Scientist: A tryptophan sits midway along the site on our target, a DUF5053 domain-containing protein from unclassified Parabacteroides.

The target sequence is: MDIESLMQRMHAVTDENEKIQIESLIKKEFNTLSDIEKEIVRKEFCALWQKKIDHTAQILNEINIAQEIEEISKYLSLSRIAKDYFGKSREWLYQRIKGYNVNGKPAKFTDSERIKLSQVLADLSRKIKETSIRISS

The starting minibinder, 87 residues long, is: MKKFFKELIKFTKKSKKILKKLAKKVKKQIKKIKKKLKKKKKNGKKSKKLLKKIKKEKKDILKIIIAEIKFLDRFISSLEKNIILIN

Co-folded model of the target and the binder:
Amino acid sequence: MDIESLMQRMHAVTDENEKIQIESLIKKEFNTLSDIEKEIVRKEFCALWQKKIDHTAQILNEINIAQEIEEISKYLSLSRIAKDYFGKSREWLYQRIKGYNVNGKPAKFTDSERIKLSQVLADLSRKIKETSIRISS
Amino acid sequence: MKKFFKELIKFTKKSKKILKKLAKKVKKQIKKIKKKLKKKKKNGKKSKKLLKKIKKEKKDILKIIIAEIKFLDRFISSLEKNIILIN
Repeated sequence: MDIESLMQRMHAVTDENEKIQIESLIKKEFNTLSDIEKEIVRKEFCALWQKKIDHTAQILNEINIAQEIEEISKYLSLSRIAKDYFGKSREWLYQRIKGYNVNGKPAKFTDSERIKLSQVLADLSRKIKETSIRISS
Repeated sequence: MKKFFKELIKFTKKSKKILKKLAKKVKKQIKKIKKKLKKKKKNGKKSKKLLKKIKKEKKDILKIIIAEIKFLDRFISSLEKNIILIN
């Protein structure tokens, strides 16, 4: 039984007796490893958990972006943005913002589409600021 | 030997700190959404439904963050016990 499998089991465990048993197995396996092997296991564990934390943070970031775009949509037409800047329907844009399934998979922006959406919003922000200044003059 | 466990504890504690920071931010965001849901709204039928959906999504991710923190807490405890037994 490898260390990665034992660590995954420990993550799923809710029973304290099973936790103690898994901890004992992990300790036994570590004691049989060379110093080099121990360092490899440490690096693998750290990489696994860093990936899990990054994934969790990314999910939250996507929820936040979708919320922010929905707030913006109260004042800006997503239909006009989709048509004028992307040549696409409102539904196409909404699917990607919300992550709705299209053909069984969550719709996502490509990297270039994300950059383009960011540039569109920056451009609109500049126009809003310039108009605000002109009104006050 | 002991260096291995100490470095793993350090990483695990740093990871837990990051997750606690995220949890605090999400809790604040959920509170803000609750306040918006209580306020009188102009024509808020679609807006209210959407805010409830976002609130649910944030509650779901908060549960995941809390579970990750709980796991790391147990893992830190296990690592600290192992250092004691080595001595």

Colleague: That tryptophan is W49, and both binder helices reach it, the first through F11 and the second through E68, F71 and L72. All structures and binding changes here are computed predictions, not measurements.

Scientist: In the binder, are L to A at position 50 and L to G at position 72 good or bad news?

Colleague: Neutral news, as predicted binding barely moves. In the second helix, A50 still rests against target E70, while G72 only grazes target W49. Binder E68 leaves that ring and binder S15 meets it, which may compensate. The start remains the running best.

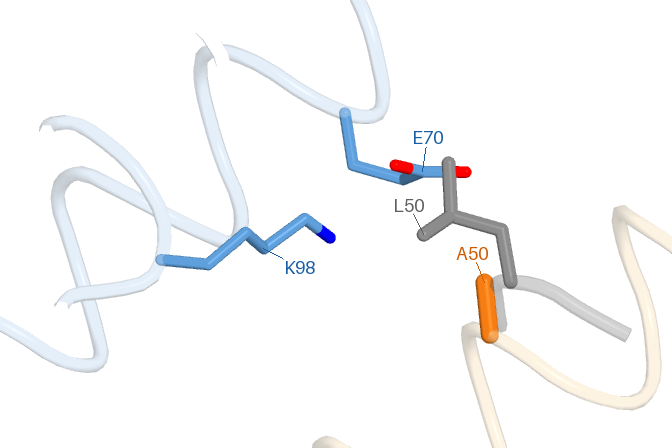
L to A at position 50 near target E70 and K98, with the old side chain gray, the new one orange and target residues blue. Only one of the repeated predictions is pictured each time, with dashes for its possible hydrogen bonds; some don't hold up in repeat predictions, and the text doesn't count them.

Scientist: Briefly, L to M at position 8, L to Y at position 51 and F to L at position 71?

Colleague: No notable predicted effect, so none is kept. M8 still lies against target R42 and F45, and L71 against target M10, H11 and W49, suggesting that other hydrophobic shapes fit. Y51 adds a hydrogen bond to target E71, without a net gain.

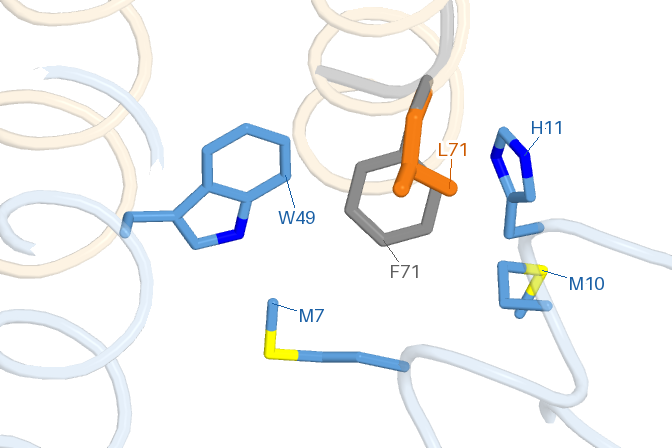
F to L at position 71, with target M7, M10, H11 and W49.

Scientist: I only have budget for improvements. Does L to H at position 8 with K to E at position 36 qualify?

Colleague: It doesn't; predicted binding goes down. The more polar H8 keeps target R42 but loses F45. Reversing the charge at 36 breaks the salt bridge to target E71, and the binder shifts. Either swap could be responsible.

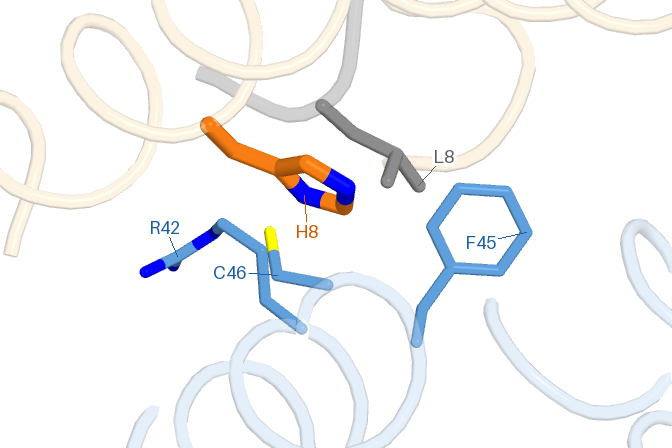
L to H at position 8, with target R42, F45 and C46.

Scientist: Good or bad: L to F at position 19, I to A at position 65 and E to K at position 68?

Colleague: Very bad in the prediction, which cannot place this mutant reliably. In the running best, L19 touches target I53, I65 touches target T56, and E68 hydrogen-bonds to that threonine. Altering bulk and charge together plausibly spoils this central fit.

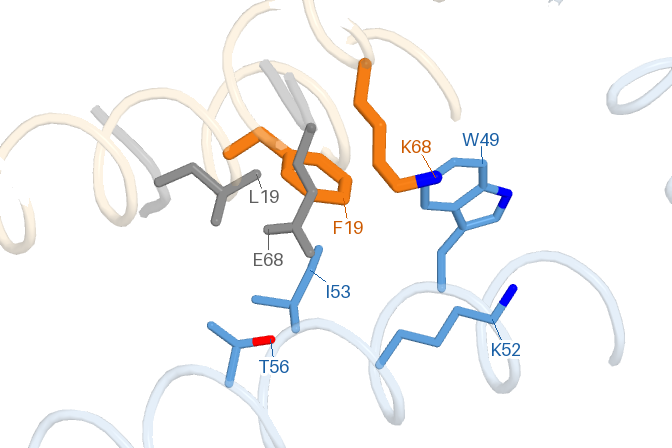
E to K at position 68 and L to F at position 19, with target W49, I53 and T56.

Scientist: What do F to L at position 5, E to K at position 7 and N to Y at position 82 do?

Colleague: Nothing notable; modelled binding holds steady. L5 loses target F30, K7 touches target R42 without the former salt bridge, and Y82 trades target K27 for a brush with N31. These contacts near the binder's termini seem dispensable here.

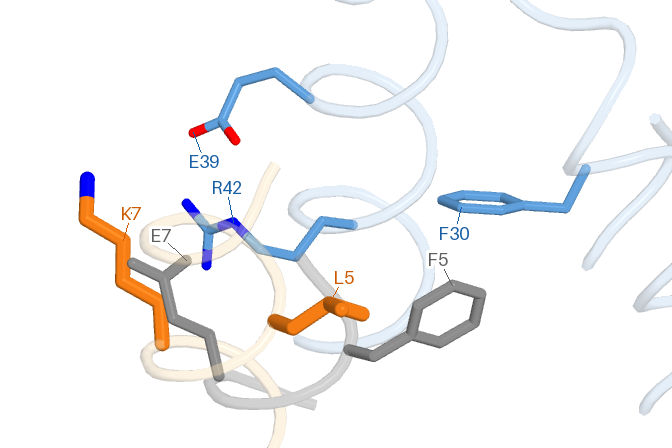
E to K at position 7 and F to L at position 5, with target F30, E39 and R42.

Scientist: Should I worry about I to Y at position 54, E to T at position 68 and F to T at position 71?

Colleague: No, they seem to leave predicted binding alone. Y54 keeps target Q67. Both threonines touch target W49, but their predecessors' contacts with target T56, M10 and H11 go. A new salt bridge from binder R74 to target E23 may offset that.

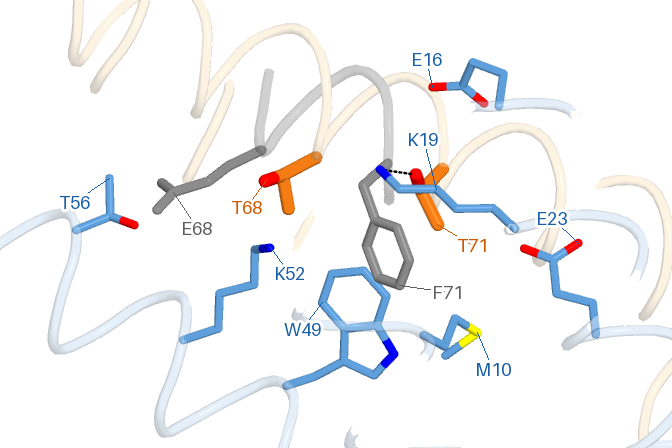
F to T at position 71 and E to T at position 68, with target M10, W49 and T56.

Scientist: What's the news on L to P at position 8, F to L at position 11 and I to R at position 54?

Colleague: Predicted binding suffers, and the binder sits differently. Position 8 moves from target R42 and F45 to W49, and position 11 from around target W49 to I53. Position 54 leaves target Q67 for Y94, near the like-charged target R90. Proline may distort the first helix, though its effect isn't isolated.

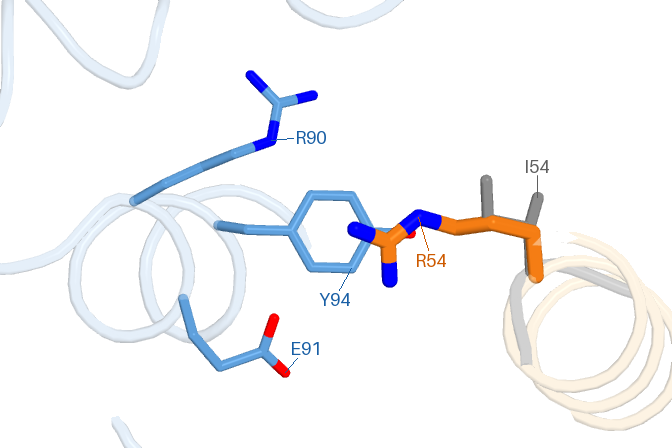
I to R at position 54 near target R90, E91 and Y94, with the old binder overlaid on the new pose.

Scientist: In short, I to M at position 54 with I to A at position 61?

Colleague: That greatly impairs predicted binding, leaving no dependable placement. In the running best, I54 meets target Q67, while I61 nestles among target T56, I59 and I63. Alanine probably underfills that largely hydrophobic patch, although methionine could contribute.

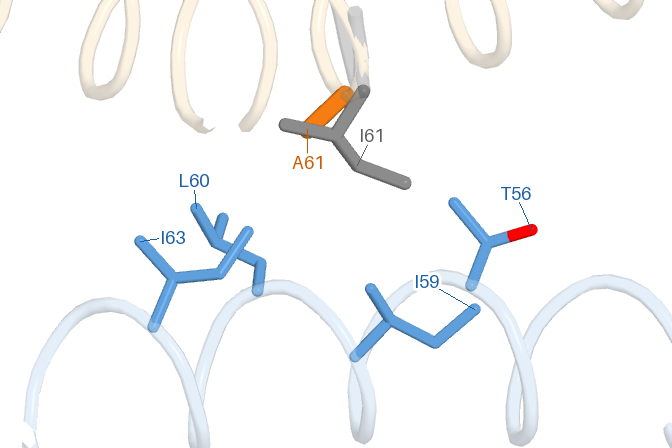
I to A at position 61, overlaid on the earlier pose near target T56, I59, L60 and I63.

Scientist: Does F to L at position 11 with L to E at position 50 make my budget?

Colleague: No, predicted binding falls sharply, and the complex is uncertain. Binder F11 spans target C46, W49 and Q50, which leucine may cover poorly. Binder L50 lies against target E70, which could repel a glutamate.

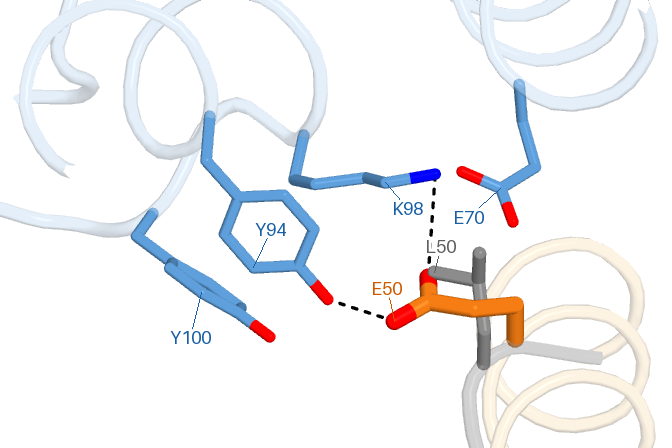
L to E at position 50, with target E70, Y94, K98 and Y100.

Scientist: Good or bad: K to T at position 58 and R to E at position 74?

Colleague: Very bad for predicted binding, with no trustworthy arrangement. Binder K58 lies along target I63 and hydrogen-bonds to N64 and Q67, probably beyond threonine's reach. Glutamate at 74 might ease repulsion from target K19, but could be repelled by target E23.

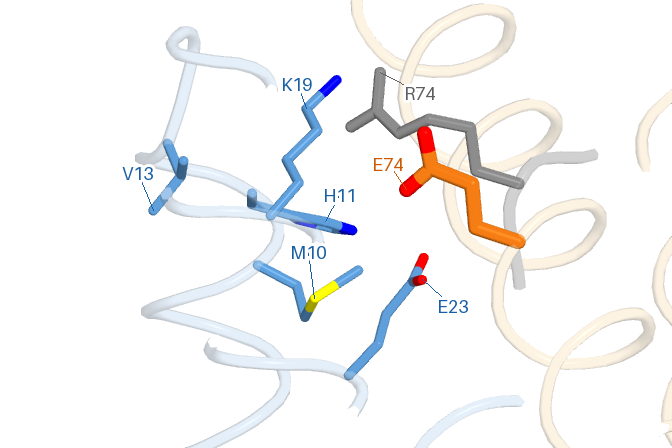
R to E at position 74, with target K19 and E23.

Scientist: What do L to T at position 50 and E to Y at position 68 do?

Colleague: They strengthen predicted binding, and this mutant becomes the running best. T50 keeps target E70. Y68 gives up the hydrogen bond to target T56 but spreads across H11, W49 and K52, a surface that plausibly suits a ring. Binder R74 also pairs with target E23. Neither swap is isolated.

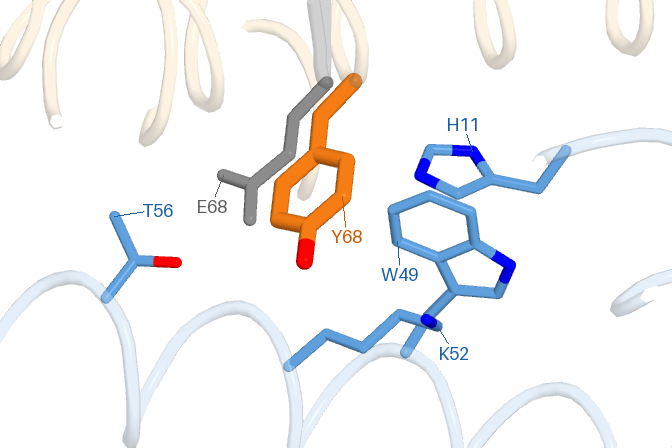
E to Y at position 68, with target H11, W49, K52 and T56.

Scientist: Should I worry about I to L at position 33, K to W at position 46 and I to G at position 65?

Colleague: Yes, binding is predicted to worsen greatly, with no reliable placement. Beforehand, I33 grazes target Q67, K46 sits near target R90, and I65 covers target T56. Glycine would remove that cover and may loosen the helix.

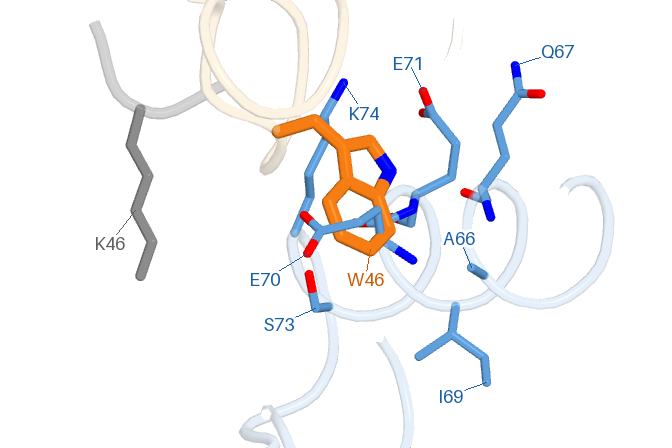
K to W at position 46, overlaid on the earlier pose near target Q67, E70, E71 and K74.

Scientist: What's the news on F to H at position 4, K to M at position 36 and F to M at position 75?

Colleague: Neutral for predicted binding, so they are dropped. H4 loses target F30 and R42 but hydrogen-bonds to E39, perhaps an even trade. Position 36 only grazes target E71 either way, and M75 preserves the hydrophobic contact with target M7 and F45.

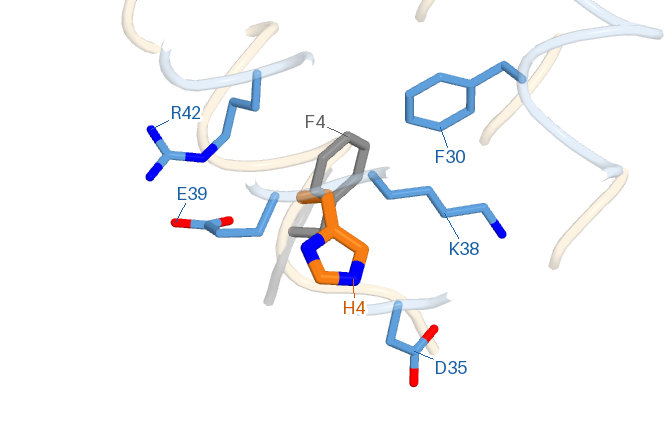
F to H at position 4, with target F30, D35, K38, E39 and R42.

Scientist: Briefly, L to V at position 22, I to M at position 54 and I to R at position 65?

Colleague: They severely impair predicted binding, and no convincing complex emerges. Beforehand, L22 skims target A57 and L60, and binder I54 meets target Q67. A long, charged arginine may fit badly where I65 meets target T56, but the blame can't be separated.

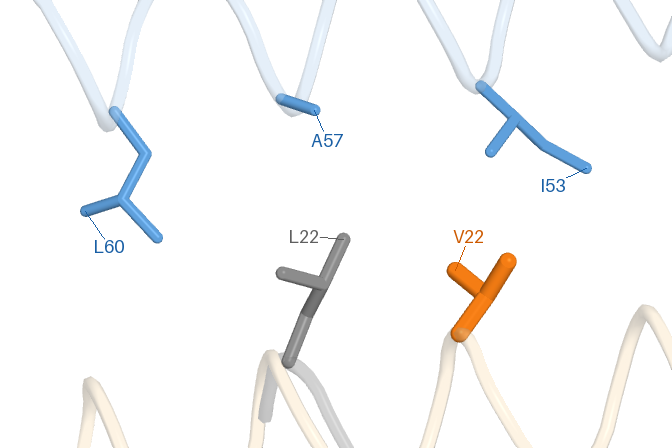
L to V at position 22, overlaid on the earlier pose near target I53, A57 and L60.

Scientist: Do K to L at position 46, S to R at position 47 and N to Q at position 82 qualify for my budget?

Colleague: They qualify; predicted binding goes up, and all three join the running best. L46 has no steady partner but removes a positive charge near target R90. Where serine only brushes target K74, R47 forms a salt bridge with target E70, despite the lysine's like charge. The longer Q82 rests on target I26 and K27, moving its hydrogen bond from K27 to N31. Any of these could help.

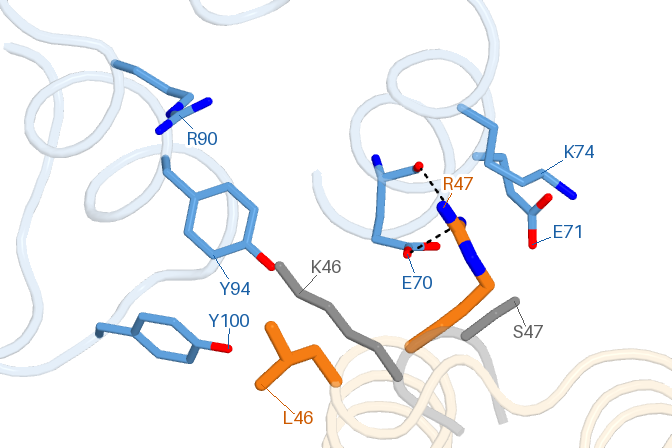
S to R at position 47 and K to L at position 46, with target E70, K74 and R90.

Scientist: Good or bad: K to R at position 36 and K to S at position 49?

Colleague: Bad for modelled binding. R36 keeps the salt bridge to target E71, and binder position 49 has no steady contact either way. Binder R47 loses its bridge to target E70, so the cost may be indirect.

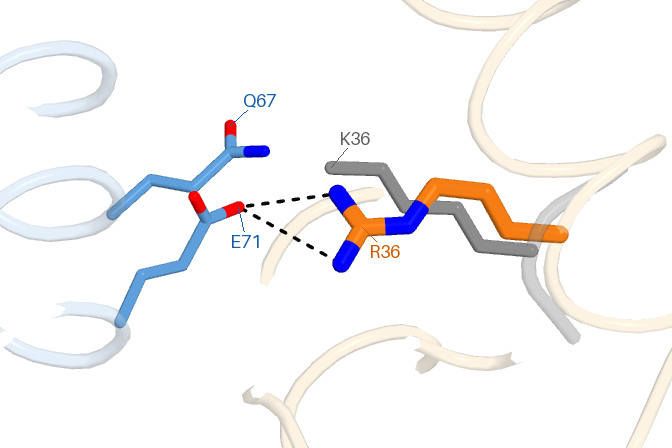
K to R at position 36, with target Q67 and E71.

Scientist: What do I to V at position 33, E to N at position 57 and L to F at position 72 do?

Colleague: They weaken predicted binding. Each keeps its target neighbor, Q67, I63 and W49 respectively, so local contacts don't explain it. Farther away, binder M1 loses target F30 and N31.

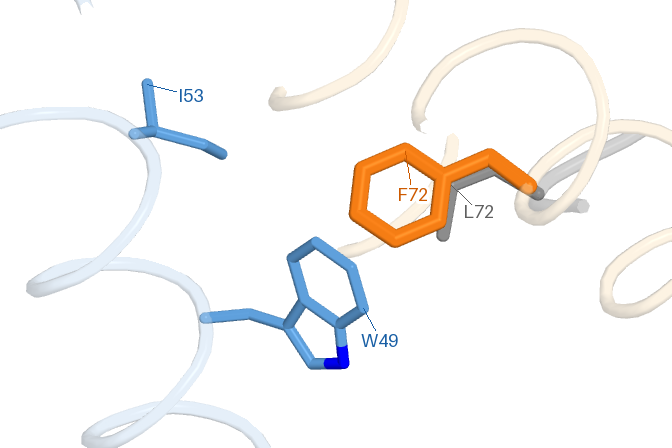
L to F at position 72, with target W49 and I53.

Scientist: Should I worry about S to I at position 15, K to R at position 32 and S to I at position 78?

Colleague: Yes, binding is predicted to worsen. Replacing the serines' glancing contacts, I15 presses on target W49 and I53, and I78 on target E23 and I26. Position 32 stays unengaged. Binder M1 and F4 lose contacts, so extra bulk may compromise the fit elsewhere.

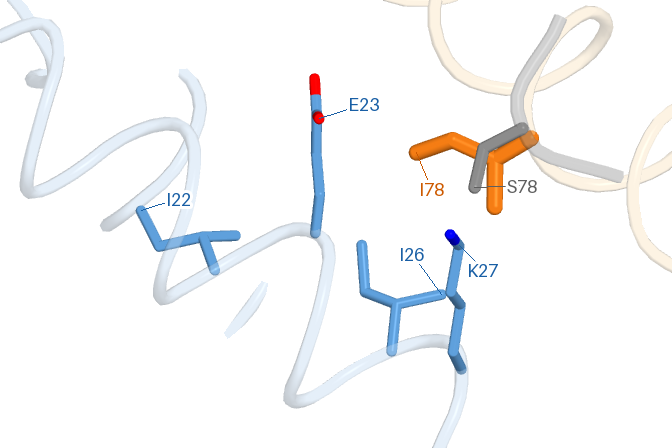
S to I at position 78, with target I22, E23, I26 and K27.

Scientist: Which design comes out best overall?

Colleague: The one carrying L46, R47, T50, Y68 and Q82, with a confidently modelled interface and far better predicted binding than the start.

Its sequence is: MKKFFKELIKFTKKSKKILKKLAKKVKKQIKKIKKKLKKKKKNGKLRKKTLKKIKKEKKDILKIIIAYIKFLDRFISSLEKQIILIN

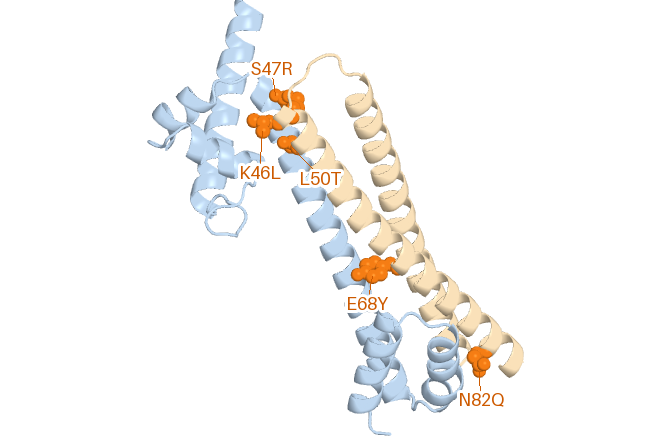
The final complex, target pale blue and binder pale orange, with changed side chains as orange spheres.

Scientist: So what does this target want from a binder?

Colleague: The predictions favor a hydrophobic stripe: binder L8 and F11 around target F45 and W49, binder L19 on target I53, and binder I61 and I65 around target T56. They favor tyrosine at 68 beside the tryptophan, long hydrogen-bonding side chains at 58 and 82, and binder K36 and R47 facing target E71 and E70, with uncharged residues at binder positions 46 and 50.

They disfavor mutants that shrink 11, 58, 61 or 65, put histidine or proline at 8, place arginine at 65, or bring glutamate toward that acidic pair. Because the swaps come in groups, each single-position preference remains an inference.